Biochemist: The target is bacterial 6-carboxy-5,6,7,8-tetrahydropterin synthase: MSLSTTSEIRVTRVVDFCAAHRYHSDALSEEENARLFGKCHRPHGHGHNYRLEVTVGGPVDPITGMVINLADLDRILREQVIDQLDHSFLNHDIDHFAAVVPTTENIVLWLVDMLEPVLGAIGVSLRHLRLHESDTLFAEVEL

The starting nanobody, numbered sequentially like the target, is: QVQLQESGGGLVQAGGSLRLSCAASGNILSGRSMGWYRQAPGKEREFVAAILGNGNTVYADSVKGRFTISRDNAKNTVYLQMNSLKPEDTAVYYCASFRLNYWGQGTQVTVSS

Here is the predicted structure of the unmutated complex.
Amino acid sequence: MSLSTTSEIRVTRVVDFCAAHRYHSDALSEEENARLFGKCHRPHGHGHNYRLEVTVGGPVDPITGMVINLADLDRILREQVIDQLDHSFLNHDIDHFAAVVPTTENIVLWLVDMLEPVLGAIGVSLRHLRLHESDTLFAEVEL
Amino acid sequence: QVQLQESGGGLVQAGGSLRLSCAASGNILSGRSMGWYRQAPGKEREFVAAILGNGNTVYADSVKGRFTISRDNAKNTVYLQMNSLKPEDTAVYYCASFRLNYWGQGTQVTVSS
Repeated sequence: MSLSTTSEIRVTRVVDFCAAHRYHSDALSEEENARLFGKCHRPHGHGHNYRLEVTVGGPVDPITGMVINLADLDRILREQVIDQLDHSFLNHDIDHFAAVVPTTENIVLWLVDMLEPVLGAIGVSLRHLRLHESDTLFAEVEL
Repeated sequence: QVQLQESGGGLVQAGGSLRLSCAASGNILSGRSMGWYRQAPGKEREFVAAILGNGNTVYADSVKGRFTISRDNAKNTVYLQMNSLKPEDTAVYYCASFRLNYWGQGTQVTVSS
């Protein structure tokens, strides 16, 4: 087997979406919520233009020359990310975020949970996610 | 800690059915994606089915229409209903939690022709 057919190559796809959220925890008093979350606790929410970098890994197929068909990757990202999160209010539109504070970190963890099985079904591995909440703030996970 | 325990495997004739169960310690299944993989002798482990945190299901092409994954959050258990079994379905079946990378011990399914 050659290095190019058995070595892992990573491919990254970038998608954008916007969403609104609010930081609130039922485990905290109202005073604690206000103190800890500040402006992020305002009751009507606030929003961000998110950028998501999705990195998948696998061997290069010796016939097609691809790690993954990009049309399939784009469909998966549309169905699992864009169709669910874009133009949403996370706390109200996503059942998970009714109980879990929708921080950048927690959104990344939710994305791992939503993407990894679907990518596994087509034989590729999720290796890295980076979610930018702004140009200067992101959370990421290596897998 | 968290443990996953599979049960329900066995020997069955082709065309028959089995239901696998995966019980988890603690309440880790609520809101989590859970799945099943299988590994036949001499082959790599392959994806079978998953139930996502939002309740949507995903299946490998080889099992679509024959297998159904479901969950019972009250029992902290995920199920794999396997119908119309074929000899090619013979494998050790593993339950998995994707985010936490937990794997069970596996349960043997043997489908005789």

Structural biologist: All the structures and binding outcomes we discuss are computed predictions, not measurements.

Biochemist: Ala50Tyr with Leu52Tyr in the nanobody: keep or toss?

Structural biologist: Toss; predicted binding is far worse. In the starting design, our baseline, both CDR2 residues rest on the target's helical Pro117, and Leu52 also touches target Met114. The mutant has no reliable pose, perhaps because two tyrosines are too bulky here.

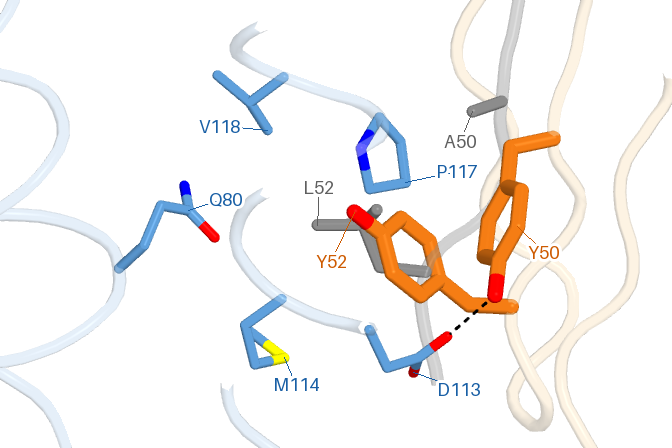
Ala50Tyr and Leu52Tyr near target Met114 and Pro117, with old side chains gray, new ones orange and target residues blue. Each close-up shows one of several predicted models, with close polar atoms joined by dashes; the text goes by what most predictions agree on, which may be fewer bonds.

Biochemist: Evaluate Arg32Tyr with Arg99Tyr: better binder, worse or equivalent?

Structural biologist: Better, by prediction, so this becomes the baseline. In CDR1, Arg32 only grazes target Asp113, whereas Tyr32 lies against target His96. In CDR3, Tyr99 retains arginine's contact with target Leu109 and adds packing and a backbone hydrogen bond to Asp113. Aromatic rings may cover this helical surface better than flexible, charged chains, though I can't credit either mutation alone.

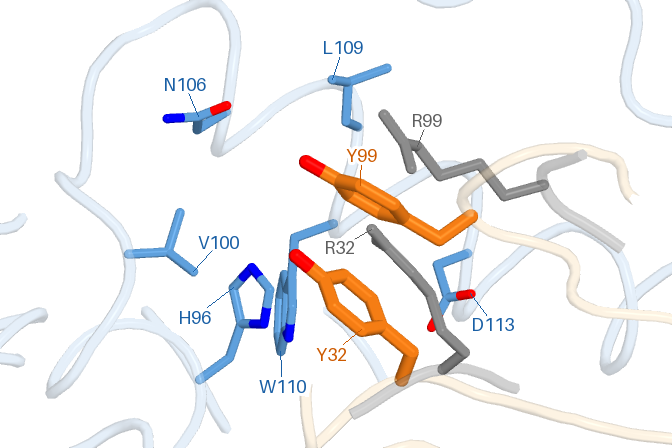
Arg32Tyr and Arg99Tyr with target His96, Leu109 and Asp113.

Biochemist: Is Ser33Thr with Phe98Glu likely to gain or lose affinity?

Structural biologist: It is expected to lose a great deal. The baseline's Ser33, in CDR1, hydrogen-bonds to both the side chain and backbone of target Asp113, while Phe98, in CDR3, sits against target Asp113 and Pro117. No dependable pose emerges. Threonine's methyl could crowd those bonds, or Asp113 could repel the glutamate.

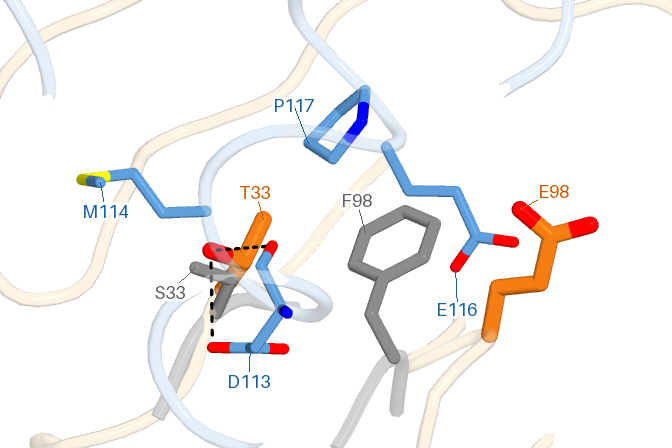
Ser33Thr and Phe98Glu beside target Asp113, Glu116 and Pro117.

Biochemist: Pick the word for binding with Tyr32Gly and Ser33Ala: stronger or weaker?

Structural biologist: Much weaker in the prediction, with no convincing placement. The binder gives up both the ring that meets target His96 and the hydroxyl that bonds to target Asp113, and glycine may also loosen CDR1.

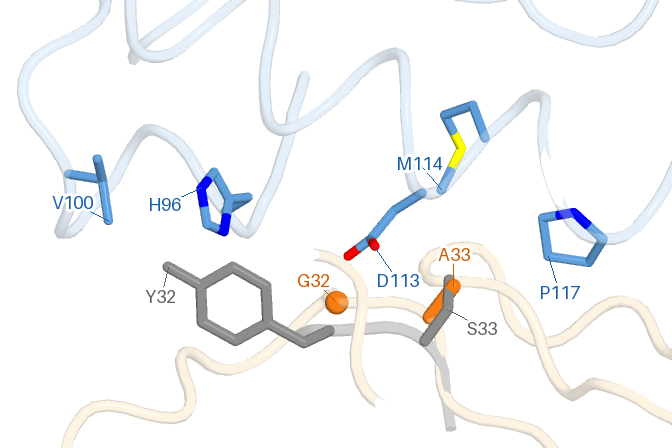
Tyr32Gly and Ser33Ala near target His96 and Asp113.

Biochemist: Ser33Pro alone: keep or toss?

Structural biologist: Toss; computed binding falls sharply, and the pose is uncertain. Proline has neither a hydroxyl nor a backbone NH, and it constrains the loop, so it probably cannot reproduce serine's hydrogen bonds to target Asp113.

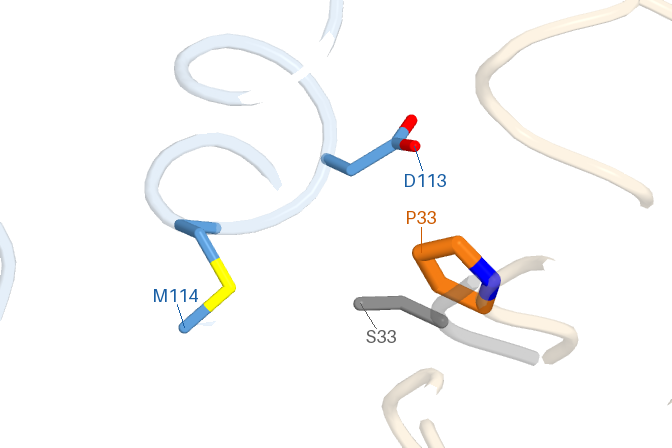
Ser33Pro beside target Asp113 and Met114.

Biochemist: Does Phe98Arg make a better, worse or equivalent binder?

Structural biologist: A worse one, as modelled. Arg98 forms a salt bridge with target Glu116, and binder Glu44 gains another with target Arg127, but phenylalanine's packing against target Asp113 and Pro117 disappears. Surface charge pairs compete with water and may not repay that loss.

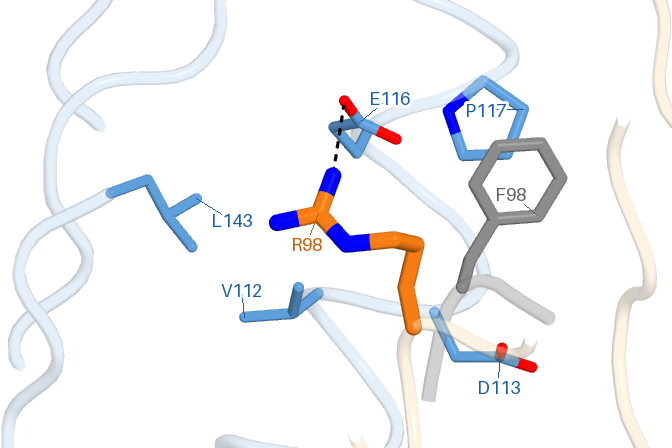
Phe98Arg among target Asp113, Glu116 and Pro117.

Biochemist: Assess Tyr32Arg with Leu52Trp: likely to gain or lose affinity?

Structural biologist: Likely neither; predicted affinity holds, and the baseline stays. The binder's Trp52 extends beyond target Pro117 to Met114 and Val118 and hydrogen-bonds to the Asp113 backbone. Its Arg32 swaps packing on target His96 for a hydrogen bond. However, binder Ser33 and Phe98 lose contacts with Asp113, so gains and losses may cancel.

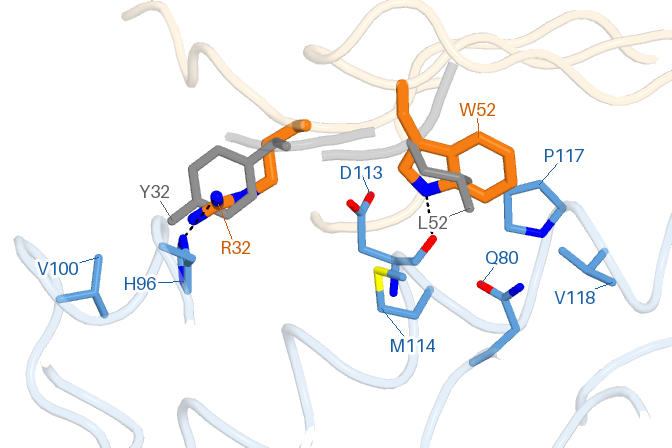
Tyr32Arg and Leu52Trp with target His96, Asp113, Met114 and Val118.

Biochemist: Ser33Leu with Asn54Gln: stronger or weaker?

Structural biologist: Far weaker, by prediction, with no trustworthy pose. Asn54 in CDR2 has no consistent target contact in the baseline, so I suspect the leucine, whose hydrocarbon side chain cannot hydrogen-bond to target Asp113.

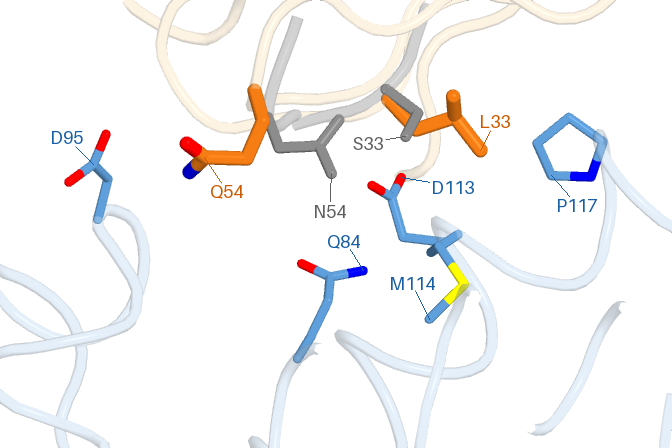
Ser33Leu and Asn54Gln laid onto the baseline pose, near target Gln84 and Asp113.

Biochemist: Val58Arg with Tyr99Ile: keep or toss, binding-wise?

Structural biologist: Toss; modelled binding worsens greatly. Val58 in CDR2 touches target Pro117, a nonpolar partner ill suited to arginine, and isoleucine may not span target Leu109 and Asp113 as tyrosine does. With both changed and no credible pose, either could be responsible.

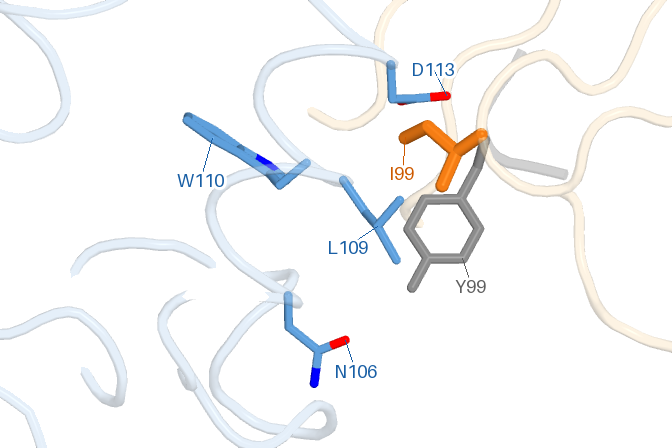
Tyr99Ile laid onto the baseline pose, near target Leu109, Trp110 and Asp113.

Biochemist: Evaluate Tyr32Ser with Phe98Ser: better, worse or equivalent?

Structural biologist: A worse binder, by prediction. Its Ser32 leaves target His96 and only brushes Asp113. Its Ser98 hydrogen-bonds to target Glu116 but lacks the ring's packing, and its Tyr99 loses the backbone hydrogen bond to Asp113. Together, those losses seem to outweigh the new bond.

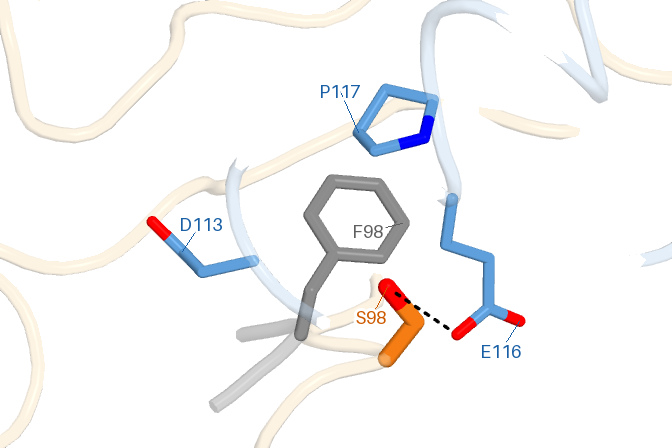
Phe98Ser near target Asp113, Glu116 and Pro117.

Biochemist: Is Ser33Leu by itself likely to gain or lose affinity?

Structural biologist: It is predicted to lose heavily, with no settled pose. Leucine is therefore damaging even without Asn54Gln, presumably because it puts nonpolar bulk where serine bonds to target Asp113.

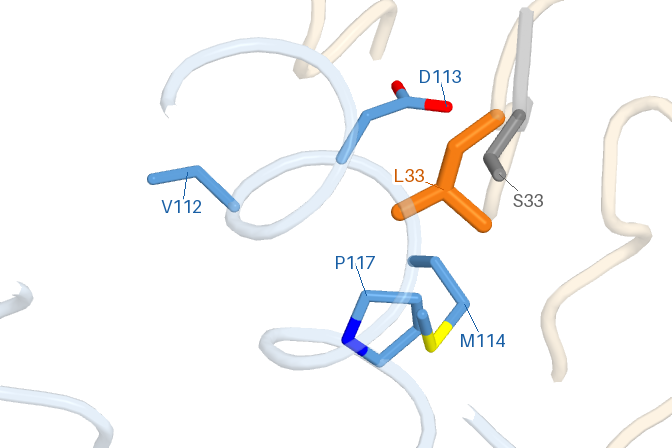
Ser33Leu laid onto the baseline pose, beside target Asp113 and Met114.

Biochemist: Which word fits Ser33Tyr: stronger or weaker?

Structural biologist: Weaker, by a wide computed margin, and the placement is unreliable. Tyrosine has a hydroxyl, but probably holds it too far from the backbone to replace serine's against target Asp113.

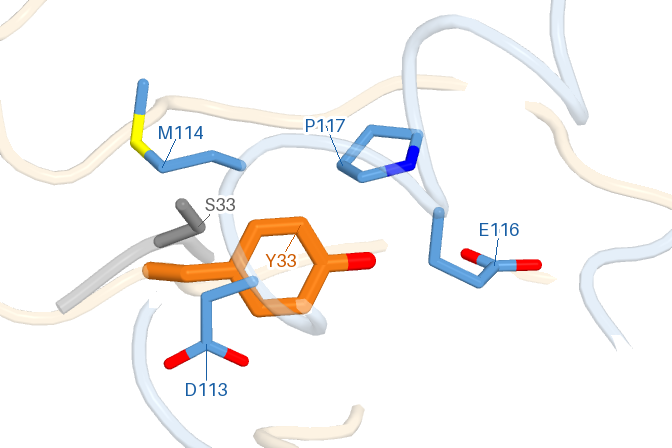
Ser33Tyr with target Asp113, Met114 and Pro117.

Biochemist: Val58Ile with Phe98Ser: keep or toss?

Structural biologist: Toss; expected binding drops steeply. Both original residues touch target Pro117, so altering them together may undermine that patch. Without a reliable pose, the contacts can't explain the size of the drop.

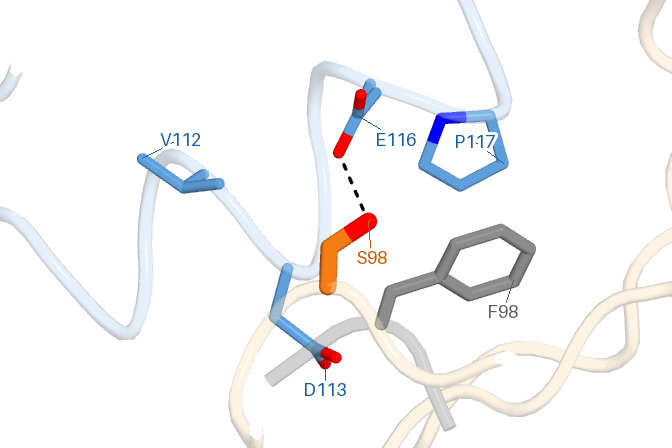
Phe98Ser beside target Val112, Asp113, Glu116 and Pro117.

Biochemist: Asn54Leu with Phe98Asn: better binder, worse or equivalent?

Structural biologist: Far worse as modelled, with no clear binding arrangement. The binder's Asn54 has no stable contact to lose, so removing the ring from target Asp113 and Pro117 is a plausible cause, though leucine could contribute.

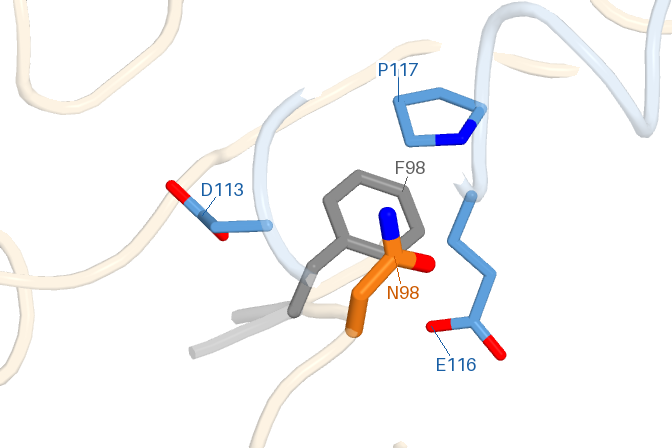
Phe98Asn near target Asp113, Glu116 and Pro117.

Biochemist: Assess Asn101Arg: likely to gain or lose affinity?

Structural biologist: It is predicted to gain, and it joins the baseline. Asn101 in CDR3 makes no lasting target contact, and arginine just reaches the target's loop residue Leu143. That hardly explains the gain, although a positive charge may suit the acidic target residues nearby.

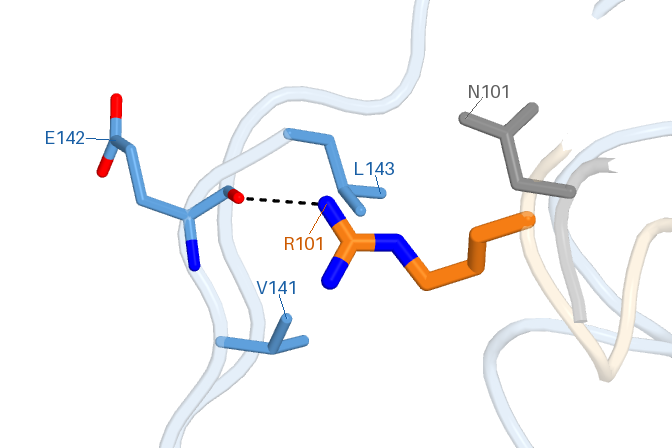
Asn101Arg near target Val141, Glu142 and Leu143.

Biochemist: Leu29Val with Phe98Ser: stronger or weaker?

Structural biologist: Stronger in the prediction, so both are carried forward. The binder's Ser98 gives up target Pro117 but stays against Asp113 and Glu116, adding a hydrogen bond to the latter, while its Tyr99 loses contact with target Trp110. Binder position 29 stays off the target with either residue, though it might shape CDR1. Phe98Ser fares poorly in the earlier pairings, so its effect may depend on its partner mutation or on the binder's Arg101.

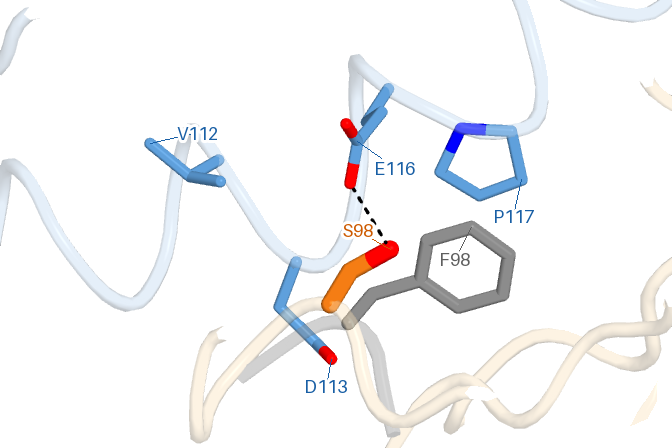
Phe98Ser with target Val112, Asp113, Glu116 and Pro117.

Biochemist: Ser33Asn: keep or toss, binding-wise?

Structural biologist: Toss; predicted binding is far worse than the baseline's. The binder's Ser33 still packs against target Asp113 and hydrogen-bonds to it, whereas the mutant cannot be placed with confidence. Asparagine can form hydrogen bonds too, but its larger amide probably doesn't fit where serine's hydroxyl does.

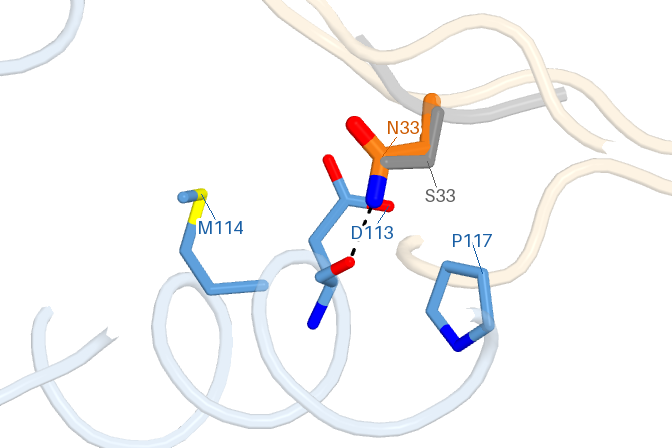
Ser33Asn beside target Asp113, Met114 and Pro117.

Biochemist: Which design is best overall?

Structural biologist: The one carrying Leu29Val, Arg32Tyr, Phe98Ser, Arg99Tyr and Asn101Arg. It has a confidently modelled interface and is predicted to bind far better than the start: QVQLQESGGGLVQAGGSLRLSCAASGNIVSGYSMGWYRQAPGKEREFVAAILGNGNTVYADSVKGRFTISRDNAKNTVYLQMNSLKPEDTAVYYCASSYLRYWGQGTQVTVSS

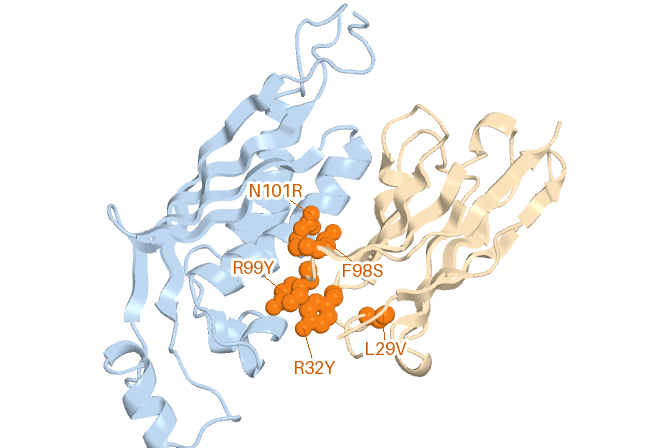
The whole final complex, with the target pale blue, the binder pale orange and side chains that differ from the start as orange spheres.

Biochemist: So what does this target want from a binder?

Structural biologist: Most clearly, the predictions favor serine at binder position 33, small and polar enough to bond closely with target Asp113. Every design replacing it does far worse.

They also favor tyrosines at binder positions 32 and 99, covering target His96, Leu109 and Asp113, although Arg32 is tolerated alongside Trp52. Around target Pro117, Val118 and Ala121, they favor a nonpolar surface, supplied by the binder's framework Phe47 and CDR2 Ala50, Leu52 and Val58. In the best design, target Glu116 takes a hydrogen bond from binder Ser98 and a salt bridge from binder Arg101, which also lies against target Val112 and Leu143.

The predictions argue against paired tyrosines at binder positions 50 and 52, and against charged residues at 98. Giving up phenylalanine there is favored only as serine, in the company of Val29 and Arg101.